How does a binder grip a helix whose small, greasy side chains lie among charged glutamates? This site on a CRM domain-containing protein poses that problem: covering nonpolar surface is favorable, but burying a charge without a partner is costly.

The target sequence is: MQLDNATIKRLKGIGHDLKPIVMIGNKGVTPSITEEIDRALSDHELIKIKLPAGTKEERDVIGAELAATAKATLIHSIGRMALLLRKNPNANPKLSNLARNA

The binder is a nanobody, starting from: EVQLVESGGGLVQPGGSLRLSCAASGFTFSTHTMGWFRQAPGQEREFVALIVPVGSRADYSDSARGRFTISRDNAKNTVYLQMNSLKPEDTGVYFCAAINIRLLGDFKVKLYWGQGTQVTVSS

Computed backbone of the complex, before any changes:
């Protein structure tokens, strides 16, 4: 997915107000967490996840790895938060964070 | 022993291009996520790009997206970073990383680093 700078800025603005919908704790990225991320992306298209504690490099890598595995784009990663985007043309407009903020 | 040897750095004018290479050995390259980080003087090392082994999907930092392309050649155990439209802000030492993320049981991230290659973007 190619995104221009204006679109990225808009997505970050939407993401600023989102609460993390998936939190990755001390047990790491379990199969149920992976399935929850996939379901959240399908429903909401733009989601925020809370990364496990670690160094900045570890968090950056985890965020980007999760995005790549989920076939999503990492829009922003700051602190322990990562903003992921995966558009779904069949997404329910009442659930999509993109449709509600278009 | 994991070894990562970067090459392809140099001096380039703003707007120019460089292609970095990282030759890897000491692990099963085709099953590892590979990445690039960079470090400017006096700053912390920052993520630039990574590429996962399955489907060769890539993700990028904000500053790299649209300008940089990471790729891999599993036959040559080599990861590449094509850098276009270079800016003075891209100046720094670029490090290749091999990334091991264990997703089951106790969560673990292990990064192996190369020695780095200098990229200088200056008028």
């Amino acid at each position: 997915m190619q995104l221009d700078n204006a679109t990225i800025k808009r997505l970050k603005g939407i993401g600023h107000d989102l609460k993390p919908i998936v939190m990755i704790g001390n047990k790491g990225v379990t199969p149920s967490i992976t399935e929850e991320i996939d379901r959240a992306l399908s429903d909401h298209e733009l989601i925020k996840i809370k990364l496990p504690a670690g160094t900045k490099e570890e968090r950056d890598v985890i965020g980007a790895e999760l995005a790549a595995t989920a076939k999503a784009t990492l829009i922003h990663s700051i602190g322990r938060m990562a903003l992921l985007l995966r558009k779904n043309p069949n997404a329910n407009p009442k659930l999509s964070n993109l449709a509600r903020n278009a | 022993e994991v070894q990562l040897v970067e090459s392809g750095g140099g001096l380039v004018q703003p707007g120019g291009s460089l292609r970095l290479s990282c030759a890897a050995s000491g692990f099963t390259f085709s099953t590892h996520t590979m990445g690039w980080f960079r470090q400017a003087p006096g700053q912390e090392r920052e993520f630039v790009a990574l590429i996962v082994p399955v489907g060769s999907r890539a993700d990028y930092s904000d500053s790299a997206r649209g300008r940089f392309t990471i790729s891999r050649d599993n036959a040559k155990n080599t990861v590449y970073l094509q850098m276009n439209s270079l800016k003075p802000e891209d100046t720094g030492v670029y490090f290749c990383a091999a990334i091991n993320i264990r997703l089951l049981g106790d969560f673990k991230v292990k990064l192996y680093w190369g020695q780095g290659t200098q990229v200088t973007v200056s008028s």

Numbering runs sequentially along each chain rather than following an antibody scheme. All structures and binding effects here are predicted by computation, not measured in a laboratory. Each mutant is made from the running best and compared with it, and mutations are always in the binder.

Q: Val52 in CDR2 rests against Ala68 of the target helix. What does V52I do?

A: Predicted affinity is higher, and this becomes the running best. Ile52 keeps that contact and also reaches target Glu65, so its extra carbon probably fills spare room. Nearby, binder Leu50 gains contact with target Val61.

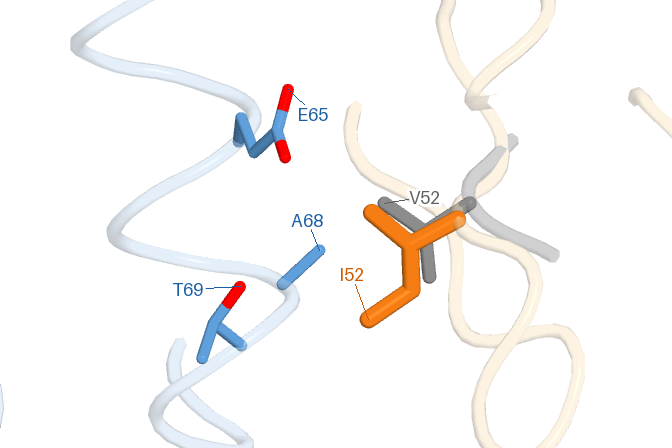
V52I beside target Glu65, Ala68 and Thr69, with the old side chain gray, the new one orange and target residues blue. Only one of the repeated predictions is pictured each time, with dashes for its possible hydrogen bonds; only those that persist from model to model count as bonds in the text.

Q: Arg57 in CDR2 hydrogen-bonds to the backbone of target Ala68 and lies against the like-charged target Lys71. How does R57S fare?

A: Predicted affinity is about the same, so Arg57 stays. Serine keeps the hydrogen bond and touches Ala68. Relief of charge repulsion may offset the lost packing against Lys71.

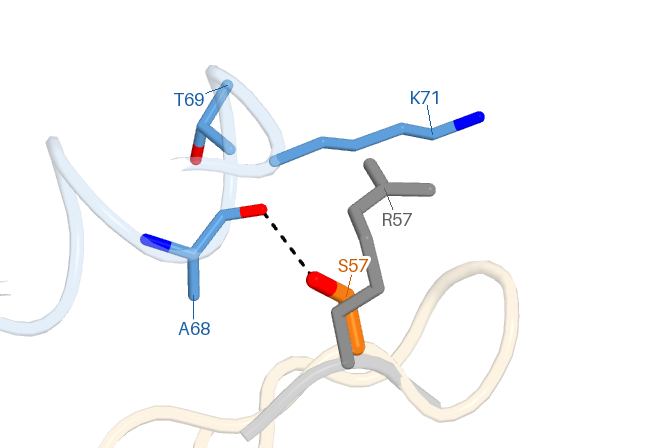
R57S near target Ala68, Thr69 and Lys71.

Q: Leu111 in CDR3 only grazes target Glu58 and Val61. What follows from L111V?

A: The mutation is expected to hurt and is dropped. The shorter valine makes no lasting contact with the target, which suggests that even leucine's marginal reach is useful.

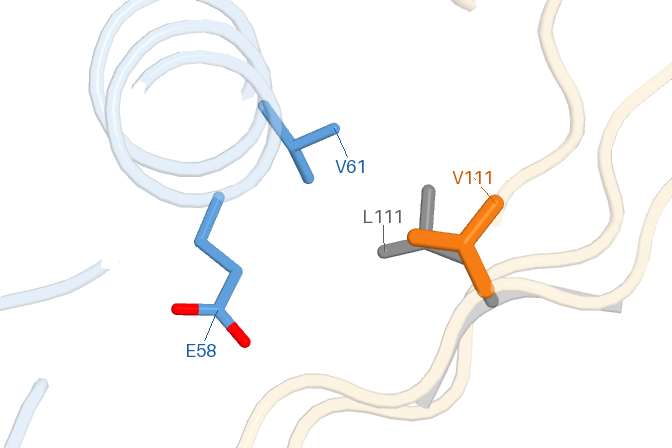
L111V with target Glu58 and Val61.

Q: Ile101 in CDR3 lies across target Val61, Ile62 and Glu65. What happens when I101L moves its branch point?

A: The swap is predicted to be harmless, though no improvement, and Ile101 stays. Leucine touches only Glu65, so the contacts do not explain why so little changes.

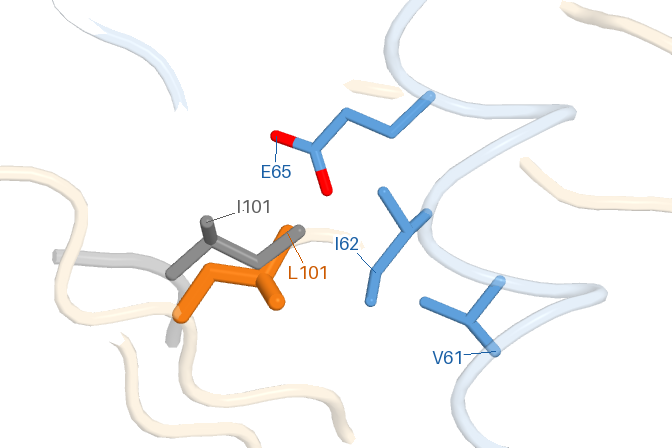
I101L with target Val61, Ile62 and Glu65.

Q: Leu50 in CDR2 covers target Val61, Ala64 and Glu65, and Ile99 in CDR3 also meets Val61. What about L50F with I99L?

A: Predicted affinity is far lower, and the pair is discarded. The mutant cannot be placed reliably on the target. A phenyl ring may crowd the helix, or leucine may fit Val61 poorly, but the two effects cannot be separated.

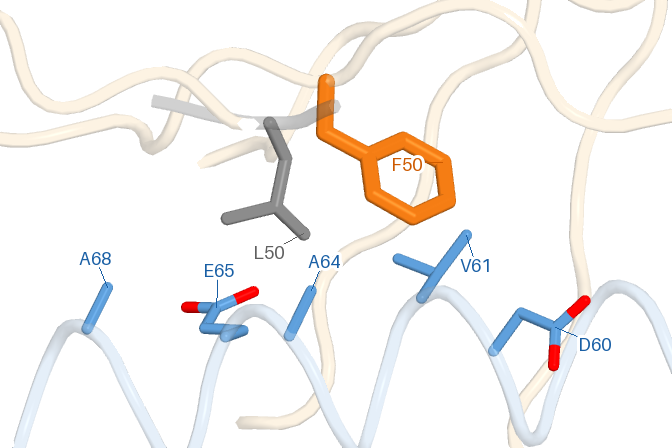
L50F among target Asp60, Val61, Ala64, Glu65 and Ala68.

Q: In CDR2, Ile52 touches target Glu65 and Ala68, while Asp59 contacts target Ala64, Thr73 and Leu74, hydrogen-bonding to the Leu74 backbone. What do I52R and D59G do together?

A: Predicted affinity hardly moves, and the running best stands. Arg52 forms a salt bridge with Glu65, but binder Thr33 loses its hydrogen bond to that glutamate, and Gly59 gives up the bond to Leu74. Gains and losses plausibly cancel.

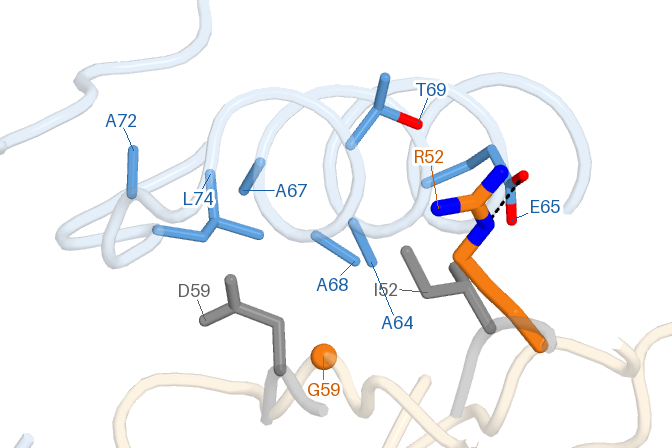
I52R and D59G near target Ala64, Glu65, Ala68 and Leu74.

Q: In CDR3, Phe107 sits against target Gly28, Pro52 and Ile62, and Val109 against target Glu58 and Ile62. What is the effect of F107N with V109K?

A: This mutant is expected to be a weaker binder and is set aside. Its bound arrangement is uncertain. Two polar side chains probably make poor partners for the nonpolar patch around Ile62, though neither can be blamed alone.

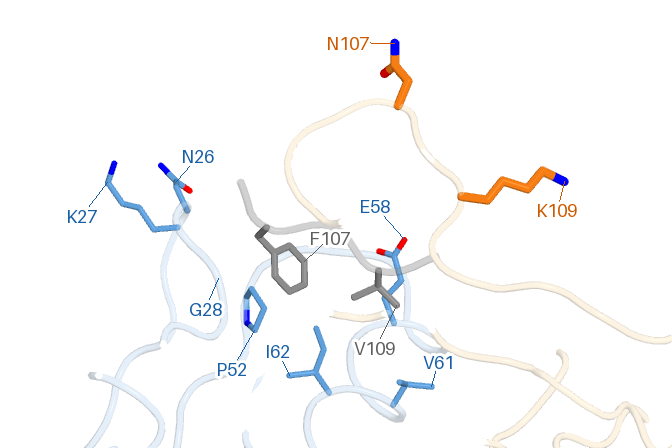
F107N and V109K overlaid on the earlier design's pose, near target Gly28, Pro52, Glu58 and Ile62.

Q: Asp106 in CDR3 has no persistent contact with the target. What comes of D106P?

A: It is predicted to be helpful and joins the running best. Proline makes no stable contact either, so contacts offer no explanation. Its ring restricts the backbone and might hold the loop in a shape suited to binding.

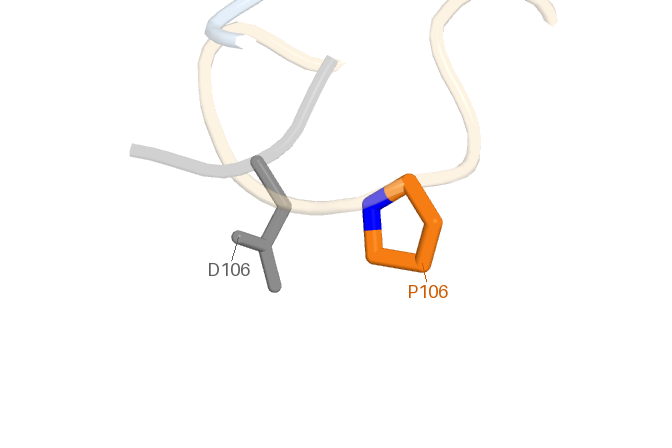
D106P with the old binder laid onto the new pose and no target residue close enough to draw.

Q: Thr33 in CDR1 touches and hydrogen-bonds to target Glu65, and binder Arg57 contacts target Lys71 and Ala68, bonding to the latter's backbone. How do T33I and R57F fare?

A: They are expected to hurt badly, and neither is kept. No trustworthy model of the complex emerges. Both new side chains lack hydrogen-bonding groups, which could leave polar target atoms covered but unpaired.

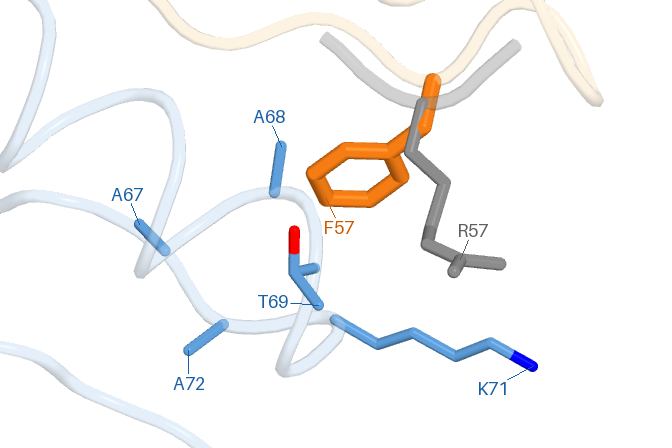
R57F near target Ala68, Thr69 and Lys71.

Q: Binder Thr33 still bonds to target Glu65, while Asn100 in CDR3 has no regular target partner. What about T33S with N100E?

A: Predicted affinity is higher, and both are carried forward. Ser33 keeps the hydrogen bond with less bulk, and Glu100 makes no lasting contact. Binder Leu111 now settles onto target Glu58 and Val61, although binder Arg45 loses a salt bridge to target Glu57. A small shift in seating may explain the gain, with neither mutation earning sole credit.

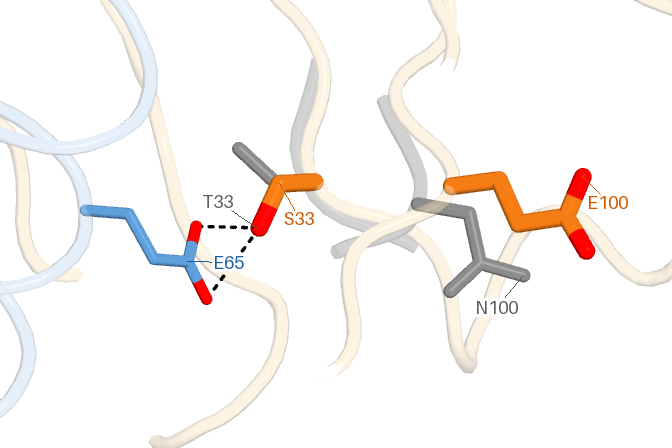
T33S and N100E with target Glu65.

Q: Binder Pro106 now brushes Lys27 in a target loop. What does P106R do?

A: It is predicted to be harmful, so proline stays. Arginine only skims target Asn26, and binder Ile101 loses contact with target Ile62. This fits the idea that position 106 acts through loop shape.

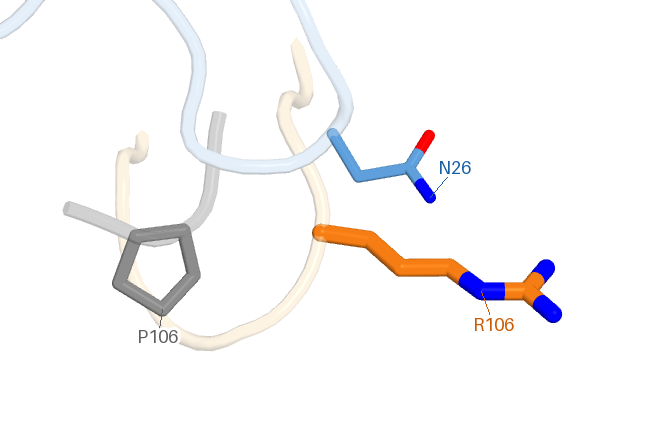
P106R near target Asn26, with the old binder laid onto the new pose.

Q: Binder Ser33 hydrogen-bonds to target Glu65, and binder Val109 leans on target Glu58. What happens with S33N and V109I?

A: The mutant is expected to be a much weaker binder and is dropped. Asn33 keeps the bond, while Ile109 meets target Ile62 instead. Binder Ile52 and Ile101 both lose Glu65, and binder Leu111 loses Glu58. Added bulk at either position may lift these neighbors off the helix.

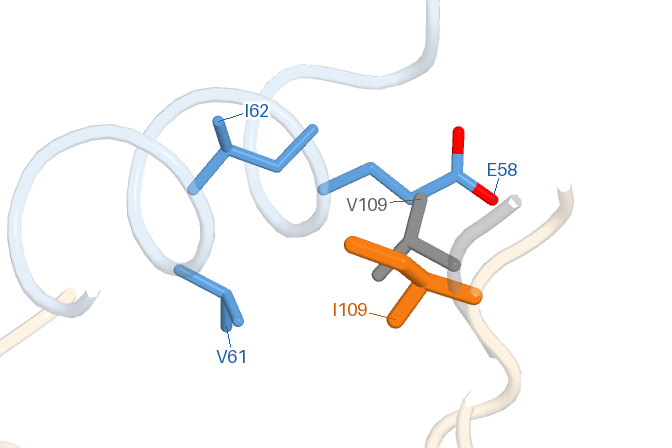
V109I with target Glu58, Val61 and Ile62.

Q: Ala58 in CDR2 scarcely reaches target Ala68, and binder Val109 contacts target Glu58. What results from A58Y with V109H?

A: Predicted affinity is lower, and the running best is unchanged. Tyr58 adds almost no contact, while His109 meets target Val61 and Ile62 and hydrogen-bonds to target Glu65. However, binder Asp59 loses its bond to target Leu74, and binder Ile101 loses Ile62. The new contacts may come at the expense of better ones.

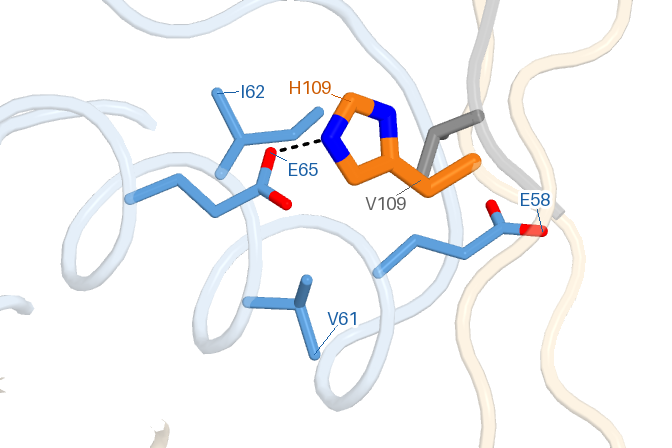
V109H among target Glu58, Val61, Ile62 and Glu65.

Q: Binder Leu111 lies against target Glu58 and Val61. How does L111Y compare?

A: It is predicted to be very harmful and is not kept. The model finds no dependable placement, so the reason is a guess: tyrosine may be too large here, as valine seems too short.

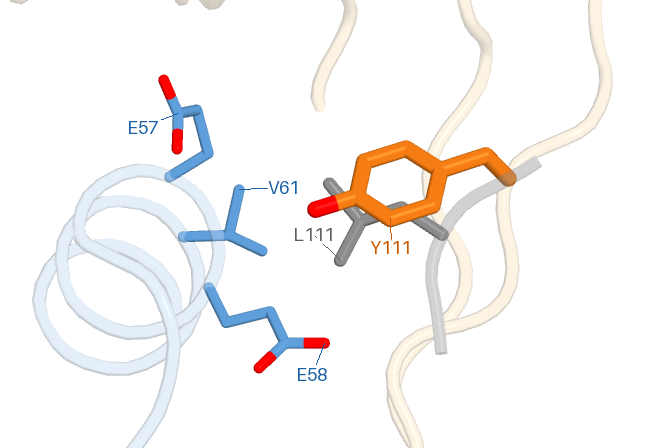
L111Y near target Glu57, Glu58 and Val61.

Q: Binder Asp59 touches target Ala64, Thr73 and Leu74 and bonds to the target backbone at Ala68 and Leu74. What does D59W do?

A: A weaker binder is expected, so the mutation is dropped. Tryptophan touches only Leu74 and makes neither bond. Despite new contacts elsewhere, binder Phe37, Phe47 and Ile52 each lose a contact with the helix, as though the large ring tilts the nanobody.

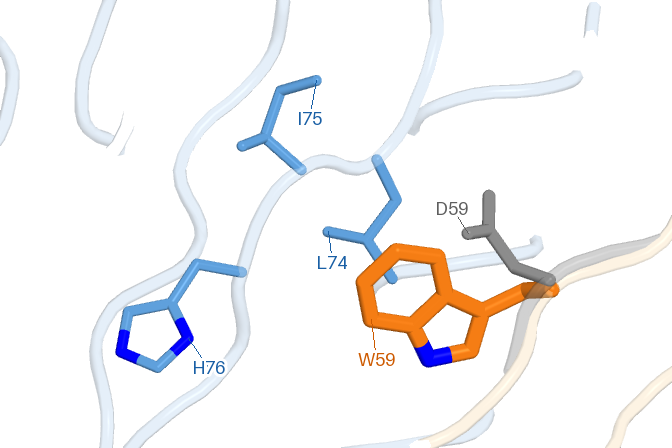
D59W near target Leu74, Ile75 and His76, with the old binder laid onto the new pose.

Q: Binder Asp59 has those same partners, and Gly105 in CDR3 lightly skirts target Lys27, Gly28 and Val29. What about D59S with G105L?

A: The pair is expected to help and becomes the running best. Ser59 hydrogen-bonds to the target backbone at Ala64 and Ala68, while Leu105 lies against Lys27 and Gly28. Either a compact, neutral hydroxyl or better coverage of the loop could account for the gain.

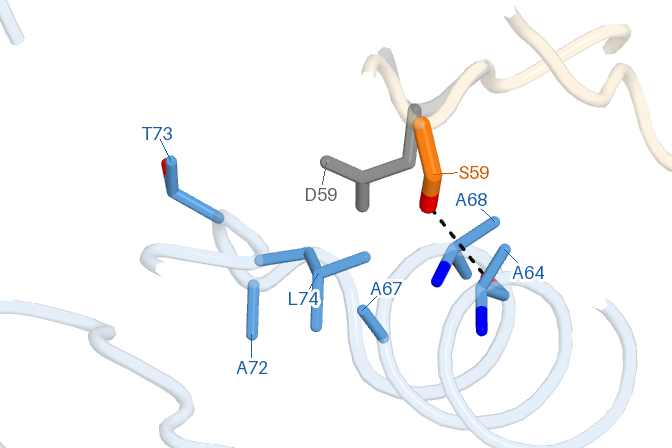
D59S among target Ala64, Ala68, Thr73 and Leu74.

Q: Binder Arg57 and Ser59 both bond to the backbone of target Ala68, and they touch target Lys71 and Ala64, respectively. What follows from R57G with S59D?

A: Predicted affinity is lower, and neither is adopted. Asp59 regains its bond to target Leu74, but both positions lose their bonds to the helix, and binder Ile52 slips off target Glu65. A looser hold on the helix is the likely cause.

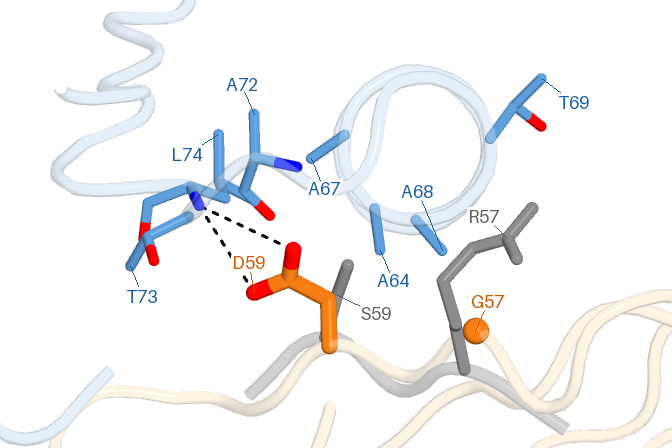
R57G and S59D near target Ala64, Ala68, Thr73 and Leu74.

Q: Binder Ser59 bonds to target Ala64 and Ala68, and binder Ile101 covers target Ile62 and Glu65. How do S59Y and I101R fare?

A: Together they are expected to hurt and are set aside. Tyr59 touches target Ala64, Ala67 and Leu74 and bonds to the Leu74 backbone, a bond that binder Arg65 loses. Arg101 forms a salt bridge with Glu65 but leaves Ile62. These gains apparently do not repay the lost packing and helix bonds.

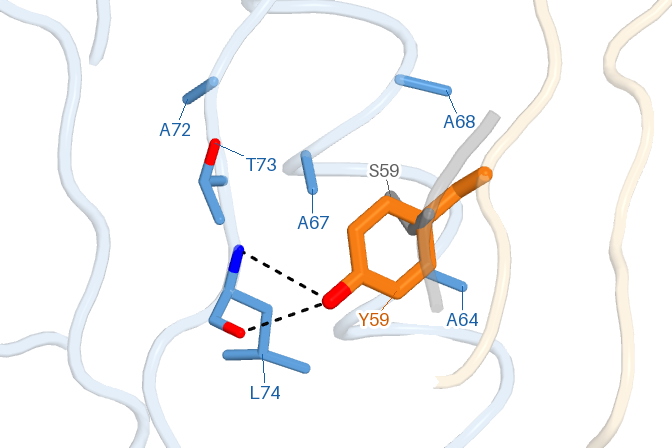
S59Y near target Ala64, Ala67, Ala68 and Leu74.

The best design overall carries T33S, V52I, D59S, N100E, G105L and D106P. Its predicted affinity is far higher than that of the start, and its interface is modelled with confidence.

Its sequence is: EVQLVESGGGLVQPGGSLRLSCAASGFTFSTHSMGWFRQAPGQEREFVALIIPVGSRASYSDSARGRFTISRDNAKNTVYLQMNSLKPEDTGVYFCAAIEIRLLLPFKVKLYWGQGTQVTVSS

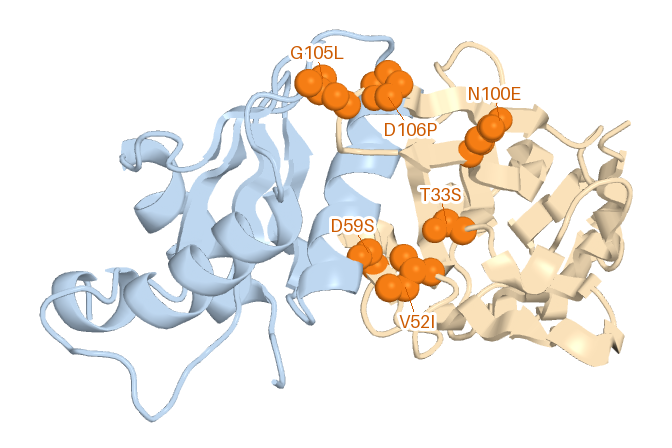
The final complex, with the target pale blue, the binder pale orange and side chains that differ from the start as orange spheres.

What, then, does this target want? The predictions favor a close-fitting nonpolar cover over the target helix from Glu57 to Ala68. The binder supplies it through framework Phe37, Phe47 and Trp113, CDR2 Leu50 and Ile52, and CDR3 Ile99, Ile101, Phe107, Val109 and Leu111. Binder Leu104 and Leu105 extend that cover onto a neighboring target loop, and proline is preferred at 106, perhaps for its stiffness.

For polar contacts, the predictions favor small hydroxyl side chains at binder positions 33 and 59, facing target Glu65 and the helix backbone, although each serine arrives alongside another mutation. Binder position 57 accepts arginine or serine, both of which bond to target Ala68. In the framework, Asp62 pairs with target Lys12, and Arg65 bonds to the backbone of target Leu74 and Ile75.

The clearest things to avoid in the binder are tryptophan at 59, arginine at 106, and valine or tyrosine at 111. Paired mutations also caution against extra bulk at 33, 50 and 109 and against polar replacements for Ile101 and Phe107. In these predictions, a new salt bridge or hydrogen bond brings no net benefit when it costs the existing fit along the helix.